Biochemist: What surface does this nanobody cover on its target, a DUF86 domain-containing protein from Bacteroidales?

The target is: MTLRILDLLTQIEESCCIIQQRTSGINTYQDFLLSPDGMFILDGVCMKLIFIGESVKNIDKITNHTLLINYPEVPWKDLMGLRDIIVHQYHRIDAEAIFDTLQNDIPNLLATISEIKLILSSQY

The starting binder is: QLQLVESGGGLVQAGGSLRLSCTASGSIFSAGWFRQGPGKEREFVAVIAWDGISTYYVDSVKGRFTISRDNAKNTLYLQMNSLKSEDTAVYYCAARASIRDYTVYWGKGTRVTVSS

Predicted complex (target, then binder):
Amino acid sequence: MTLRILDLLTQIEESCCIIQQRTSGINTYQDFLLSPDGMFILDGVCMKLIFIGESVKNIDKITNHTLLINYPEVPWKDLMGLRDIIVHQYHRIDAEAIFDTLQNDIPNLLATISEIKLILSSQY
Amino acid sequence: QLQLVESGGGLVQAGGSLRLSCTASGSIFSAGWFRQGPGKEREFVAVIAWDGISTYYVDSVKGRFTISRDNAKNTLYLQMNSLKSEDTAVYYCAARASIRDYTVYWGKGTRVTVSS
């Protein structure tokens, strides 16, 4: 159980790192829309956000809702809902909403995942 | 094998400041500070992610403590301001060496005593 949770946390952590690396040149939401390269980056970010949402759901399920509740500063429910929002809006991706998620939620998620991994690994 | 050495602990009056350092023998992926007060279990204090920017703190130190890192020096810092007697503890540096290594490496600790 703990190793599976650590693996899912690692997958989320990796996805956050990739998003940050791929969006280092994205300074405003319009940068996603001004070129084909920006649009390609936006598509990749959306796929990673879908994957993050699924991974968060899996952690919450495996832990019977007892782990993530201890970290209330992350909007876990909103993160889990990102998949449905992105899939529903596929033909009209809201680049500003995605950019706001990157600015406001990804850093907090990454720090929290880093904390959880340190704590869980330290108890082994 | 990552080795971590803390420094900067000592005796300080309440309201004072200390800066802890933790030097690693190699590269750090993510790292944090834990502390153990007298008669208490080790508790999480702060973490900094691989990007050097994404940080998280236990509520009791938010706004008073700042974690930072210098990757060129393989060094982690904890700036502790507005210290309180309840901050008295042995402070431990903890780090992971890579994203897929679940081993946490620990320093031996540095003692911080806050007197009233």

Structural biologist: A mostly helical face, where stretches near both ends of the chain bring hydrophobic and charged side chains together. All structures and outcomes here are computed, without experimental confirmation. Numbering is sequential along each chain, following no antibody scheme.

Biochemist: Take a binder with arginine in place of Ser30 and leucine in place of Val104. The serine grazes target Glu13 and Ser114, while the valine rests on target Leu118 and Ser121. Are these swaps predicted to disrupt association?

Structural biologist: Yes, predicted association is severely disrupted. No reliable pose emerges, and neither swap can be singled out.

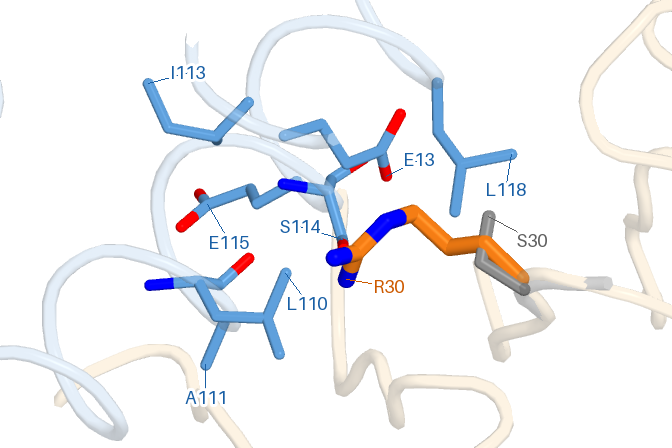
Arginine (orange) in place of binder Ser30 (gray), overlaid on the earlier pose near target Glu13 and Ser114 (blue). Here and below, any dashes link polar atoms that lie close in one sampled model; the description keeps to bonds found in a majority of the models.

Biochemist: Binder Ser54 sits against target Pro107, Leu110 and Ala111. Is tyrosine in its place bad news?

Structural biologist: Yes, modelled binding suffers badly. The mutant's placement is uncertain, but the ring is probably too large for that spot.

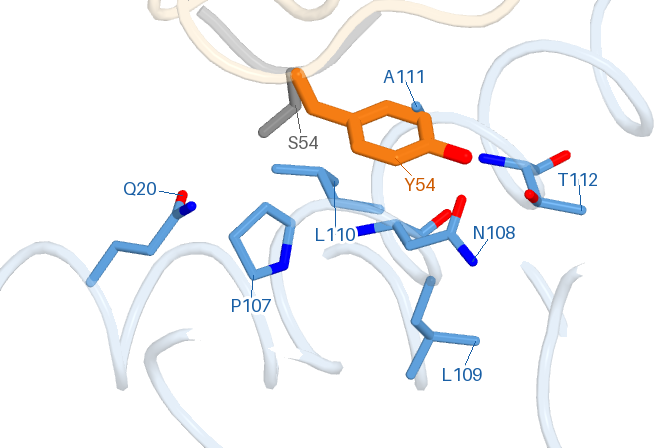
Tyrosine in place of binder Ser54, overlaid on the earlier pose near target Pro107, Leu110 and Ala111.

Biochemist: Binder Arg96 forms a salt bridge with target Glu13 and lies against target Leu118 and the like-charged Lys117. Which way does predicted affinity move with serine in its place?

Structural biologist: Downward, in the prediction, with no dependable pose. Serine is short and neutral, so it presumably forfeits the salt bridge and packing, outweighing any relief from repulsion.

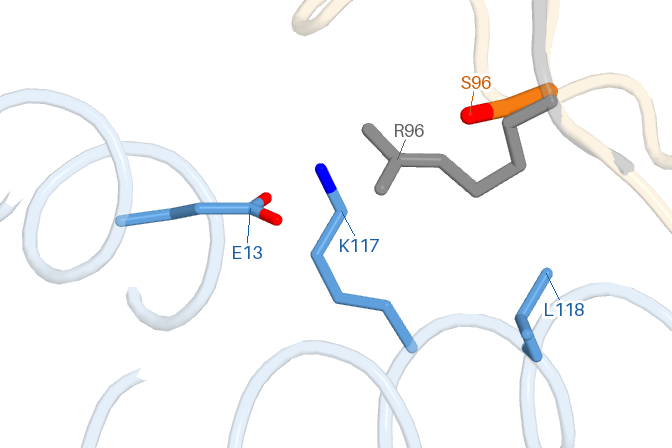
Serine in place of binder Arg96, with target Glu13, Lys117 and Leu118.

Biochemist: Consider tyrosine in place of Trp50 and histidine in place of Tyr102. Binder Trp50 touches target Cys17, Gln21 and Leu110 and hydrogen-bonds to Gln20. Binder Tyr102 touches target Leu3 and Leu6, with a hydrogen bond to Thr10 and a backbone one to Ser121. Is computed binding lower or higher?

Structural biologist: It is computed to be much higher, and this becomes the working design. Tyr50 keeps the tryptophan's partners except target Gln21. His102 keeps target Leu6 and Ser121, leaves Leu3 and Thr10, and hydrogen-bonds to Asp7, whose carboxylate may suit an imidazole. Binder Phe44 also loses target Ile119. This mutant alone cannot divide the credit.

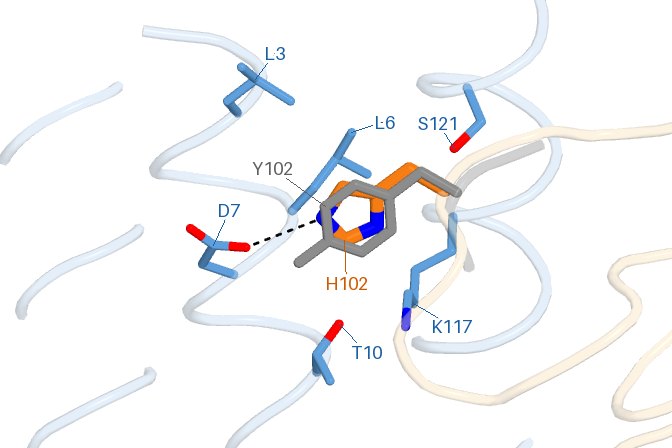
Histidine in place of binder Tyr102, with target Leu6, Asp7, Thr10 and Ser121.

Biochemist: Binder Gly32 only brushes target Leu118. If a mutant with tryptophan in its place were built, would it beat the working design?

Structural biologist: Probably not; it is expected to fall far short. Its pose is unresolved, though such bulk plausibly crowds either the target helix or the binder's own fold.

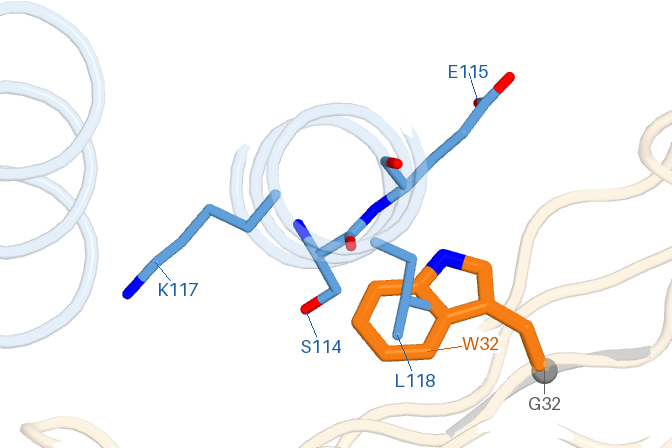
Tryptophan in place of binder Gly32, overlaid on the earlier pose near target Ser114 and Leu118.

Biochemist: Binder Tyr50 meets target Cys17 and Leu110 and hydrogen-bonds to Gln20. Does tryptophan in its place leave predicted affinity intact?

Structural biologist: No, predicted affinity drops, so tyrosine itself contributes. Tryptophan keeps those contacts and regains target Gln21, which leaves the drop unexplained.

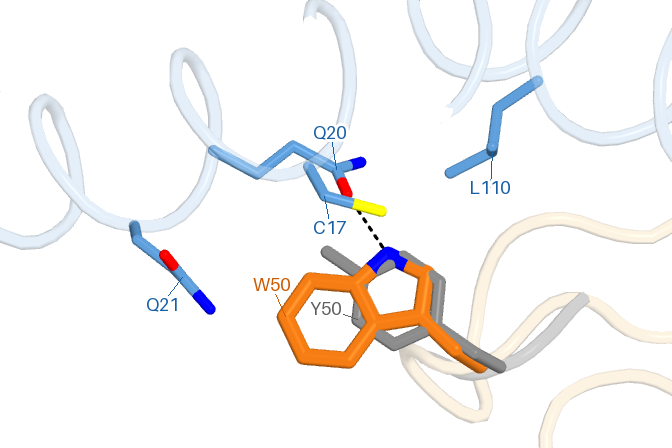
Tryptophan in place of binder Tyr50, with target Cys17, Gln20, Gln21 and Leu110.

Biochemist: Now glycine in place of Ala31 and valine in place of Ile99. The alanine skims target Leu118; the isoleucine contacts target Glu13 and Glu14, with a backbone hydrogen bond to Lys117. Is modelled association disrupted?

Structural biologist: Yes, it is modelled as much weaker. Yet those contacts persist, while binder Val47 gains target Leu118 and binder Ser54 hydrogen-bonds to the backbone of target Pro107. The contacts offer no explanation, and either swap could be responsible.

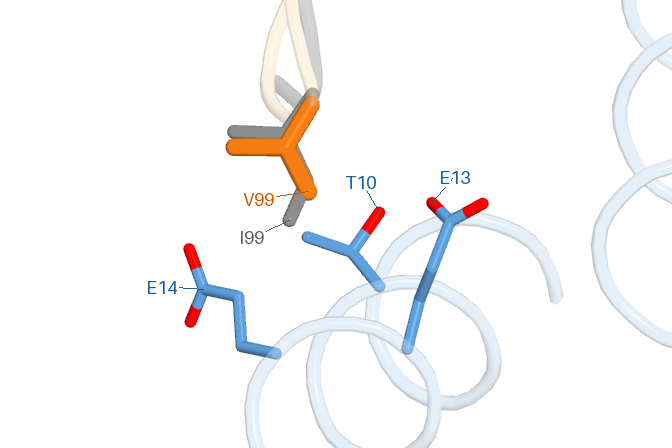
Valine in place of binder Ile99, with target Thr10, Glu13 and Glu14.

Biochemist: What about leucine in place of Ile99, where isoleucine leans on those same target glutamates? Is that bad news?

Structural biologist: No, good news: predicted binding rises, and Leu99 joins the working design. It preserves isoleucine's contacts and also reaches target Thr10. Branching farther from the backbone probably fits this helix better.

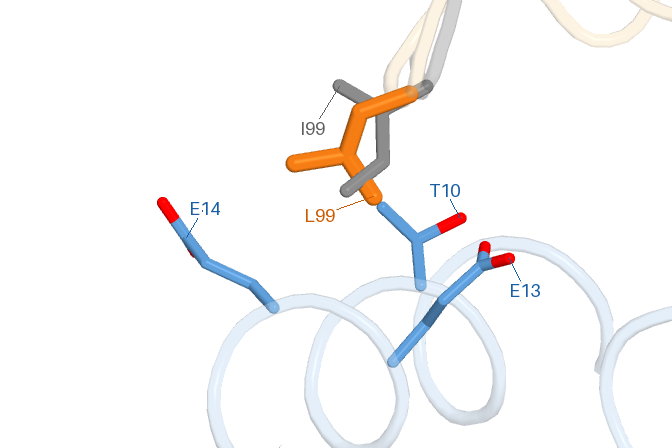
Leucine in place of binder Ile99, with target Thr10, Glu13 and Glu14.

Biochemist: Take valine in place of Phe29, which rests on target Glu13, and serine in place of Thr55, which hardly reaches target Ala111. Which way does computed affinity move?

Structural biologist: Computed affinity moves sharply downward, and the pose is unreliable. Losing the aromatic ring may matter, but the swaps cannot be separated.

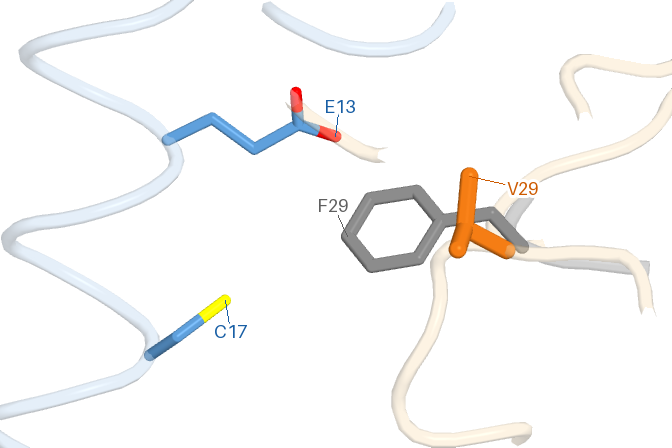
Valine in place of binder Phe29, with target Glu13 and Cys17.

Biochemist: Binder Val47 nestles against target Ala111, Ser114 and Glu115. Is predicted binding lower or higher with asparagine in its place?

Structural biologist: Much lower, by prediction. Asparagine retains only target Glu115. Other contacts shift: target Ile119 passes from binder Phe34 to Phe44, binder Ser54 trades target Pro107 for Ala111, and binder Tyr56 gains target Tyr71. A polar amide probably sits poorly in this close-packed spot.

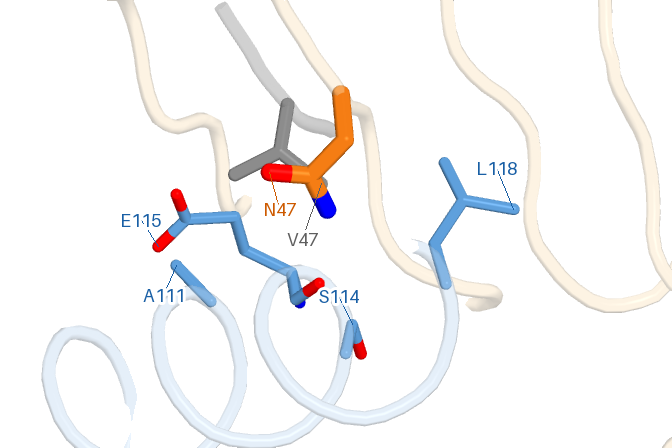
Asparagine in place of binder Val47, with target Ala111, Ser114 and Glu115.

Biochemist: Suppose asparagine in place of Ala49, which touches target Leu110, and threonine in place of Arg96, the salt-bridge partner of target Glu13. Would that mutant, if built, beat the working design?

Structural biologist: Probably not; it is predicted to trail far behind, with no trustworthy pose. Losing arginine's charge would fit the earlier serine result, though an amide beside the target's leucine could also hurt.

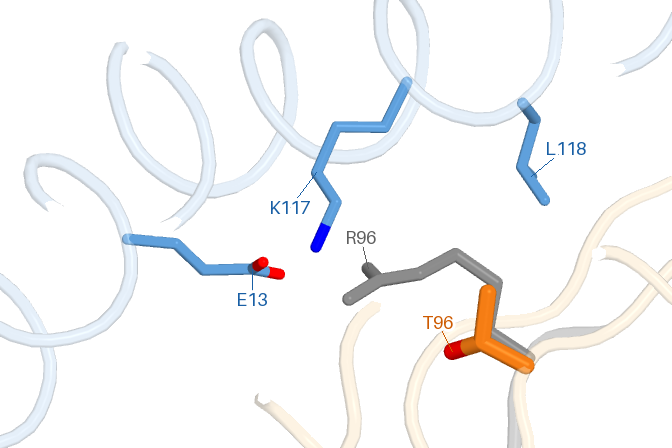
Threonine in place of binder Arg96, with target Glu13, Lys117 and Leu118.

Biochemist: Does phenylalanine in place of Tyr50, which lies against target Cys17, Gln20 and Leu110 and hydrogen-bonds to Gln20, leave modelled affinity intact?

Structural biologist: No, modelled affinity falls. The ring keeps target Cys17 and Leu110 but loses Gln20, suggesting that the hydroxyl matters. Since tryptophan also bonds to that glutamine, ring shape probably counts too.

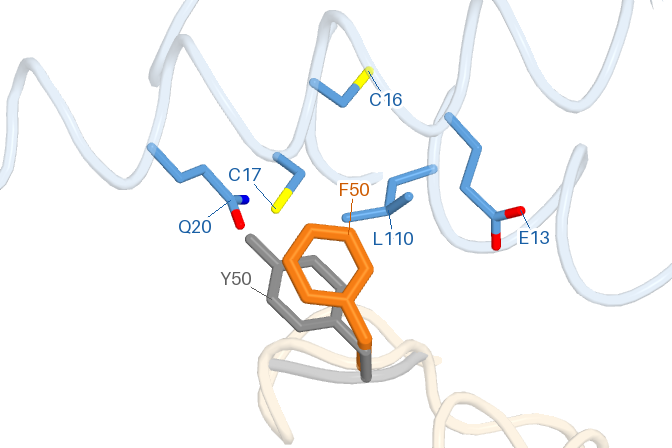
Phenylalanine in place of binder Tyr50, with target Cys17, Gln20 and Leu110.

Biochemist: Consider isoleucine in place of Leu99 and tyrosine in place of His102. The leucine covers target Thr10, Glu13 and Glu14; the histidine touches target Leu6 and hydrogen-bonds to Asp7. Is predicted association disrupted?

Structural biologist: Yes, predicted association weakens greatly. Ile99 loses target Thr10, and Tyr102 gains target Leu3 but lacks the Asp7 bond. Those losses together seem to outweigh the gains, which include binder Tyr56 meeting target Glu115 and binder Arg100 meeting target Thr10.

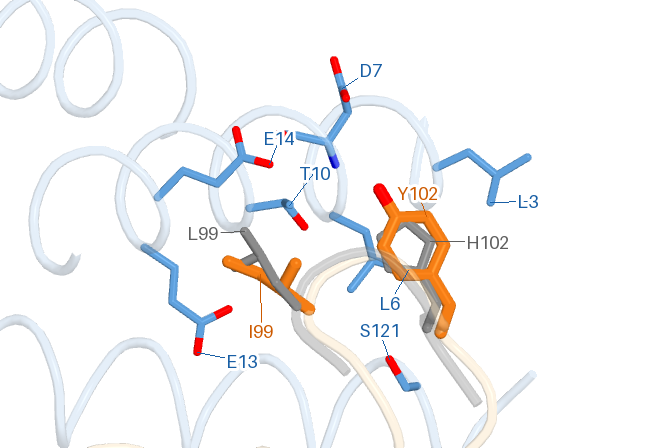
Isoleucine in place of binder Leu99 and tyrosine in place of His102, with target Leu6, Asp7, Thr10 and Glu14.

Biochemist: Is isoleucine in place of Val47, which fits against target Ala111, Ser114 and Glu115, bad news?

Structural biologist: Yes, computed binding suffers heavily, and no convincing pose appears. Alongside the asparagine result, this suggests a site sensitive to both size and polarity.

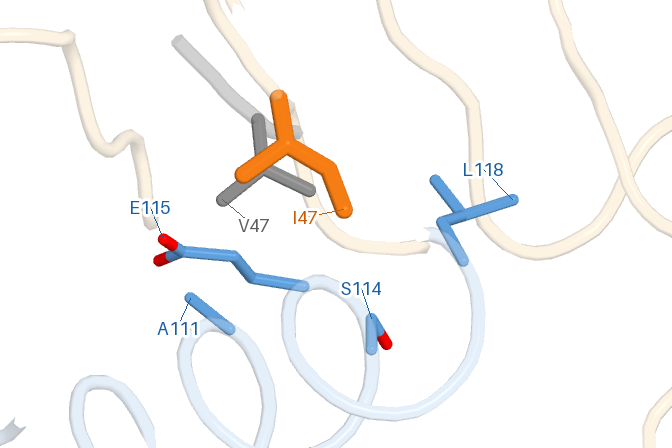
Isoleucine in place of binder Val47, with target Ala111, Ser114 and Glu115.

Biochemist: Take tryptophan in place of Tyr50 and tyrosine in place of His102, whose present hydrogen-bond partners include target Gln20 and Asp7, respectively. Which way does expected affinity move?

Structural biologist: It is expected to move downward. Trp50 keeps its bond and adds target Gln21, Tyr102 adds target Leu3, and binder Arg100 reaches target Thr10. Tyr102 bonds to the backbone of target Asp7, perhaps a poorer arrangement than histidine's, although tryptophan alone already carries a cost.

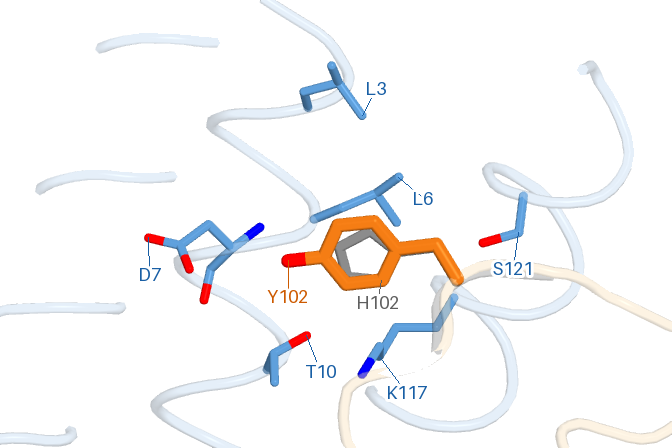
Tyrosine in place of binder His102, with target Leu3, Leu6 and Asp7.

Biochemist: Now valine in place of Thr55, which grazes target Ala111, and isoleucine in place of Val104, which contacts target Leu118 and Ser121. Is modelled binding lower or higher?

Structural biologist: It is modelled as far lower. Both positions keep their partners, binder Val47 trades target Ala111 for Leu118, and binder Ser54 hydrogen-bonds to the backbone of target Pro107. These shifts don't clearly explain the loss or implicate either swap.

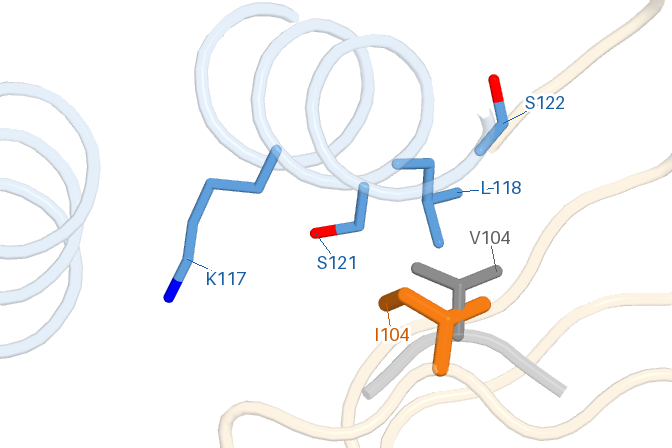
Isoleucine in place of binder Val104, with target Leu118 and Ser121.

Biochemist: Which design comes out best overall?

Structural biologist: The one with tyrosine in place of Trp50, leucine in place of Ile99 and histidine in place of Tyr102. It is predicted to bind far better than the start, with a confidently modelled interface.

Its sequence is: QLQLVESGGGLVQAGGSLRLSCTASGSIFSAGWFRQGPGKEREFVAVIAYDGISTYYVDSVKGRFTISRDNAKNTLYLQMNSLKSEDTAVYYCAARASLRDHTVYWGKGTRVTVSS

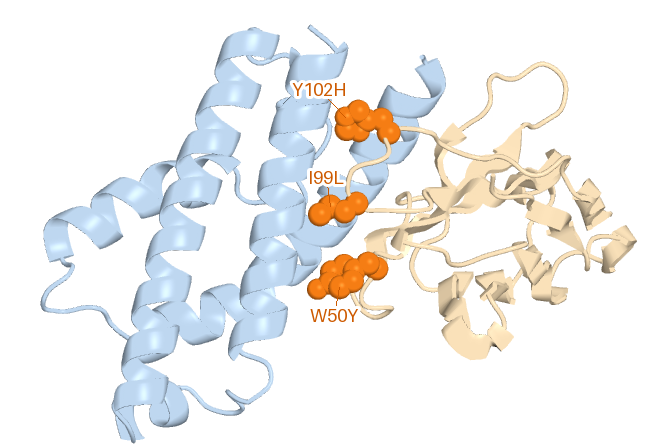
The whole final complex, with the target pale blue, the binder pale orange and side chains that differ from the start as orange spheres.

Biochemist: So what does this target want from a binder?

Structural biologist: Along the target's N-terminal helix, the predictions favor packing combined with well-placed polar groups. That means binder Tyr50 offering a hydroxyl to target Gln20, binder His102 bonding to target Asp7, and binder Leu99 spanning target Thr10, Glu13 and Glu14. Positive binder Arg96 and Arg100 pair with those glutamates, though the latter is never varied.

Along the target's C-terminal helix, they favor compact side chains on the binder, particularly nonpolar Val47 and small Ser54 and Gly32, while binder Phe34 and Val104 cover target Leu118. They argue against adding bulk at those compact sites, putting an amide at binder position 47, or removing Arg96's charge or Tyr50's hydroxyl. Here, fit appears to matter more than simply touching more of the target.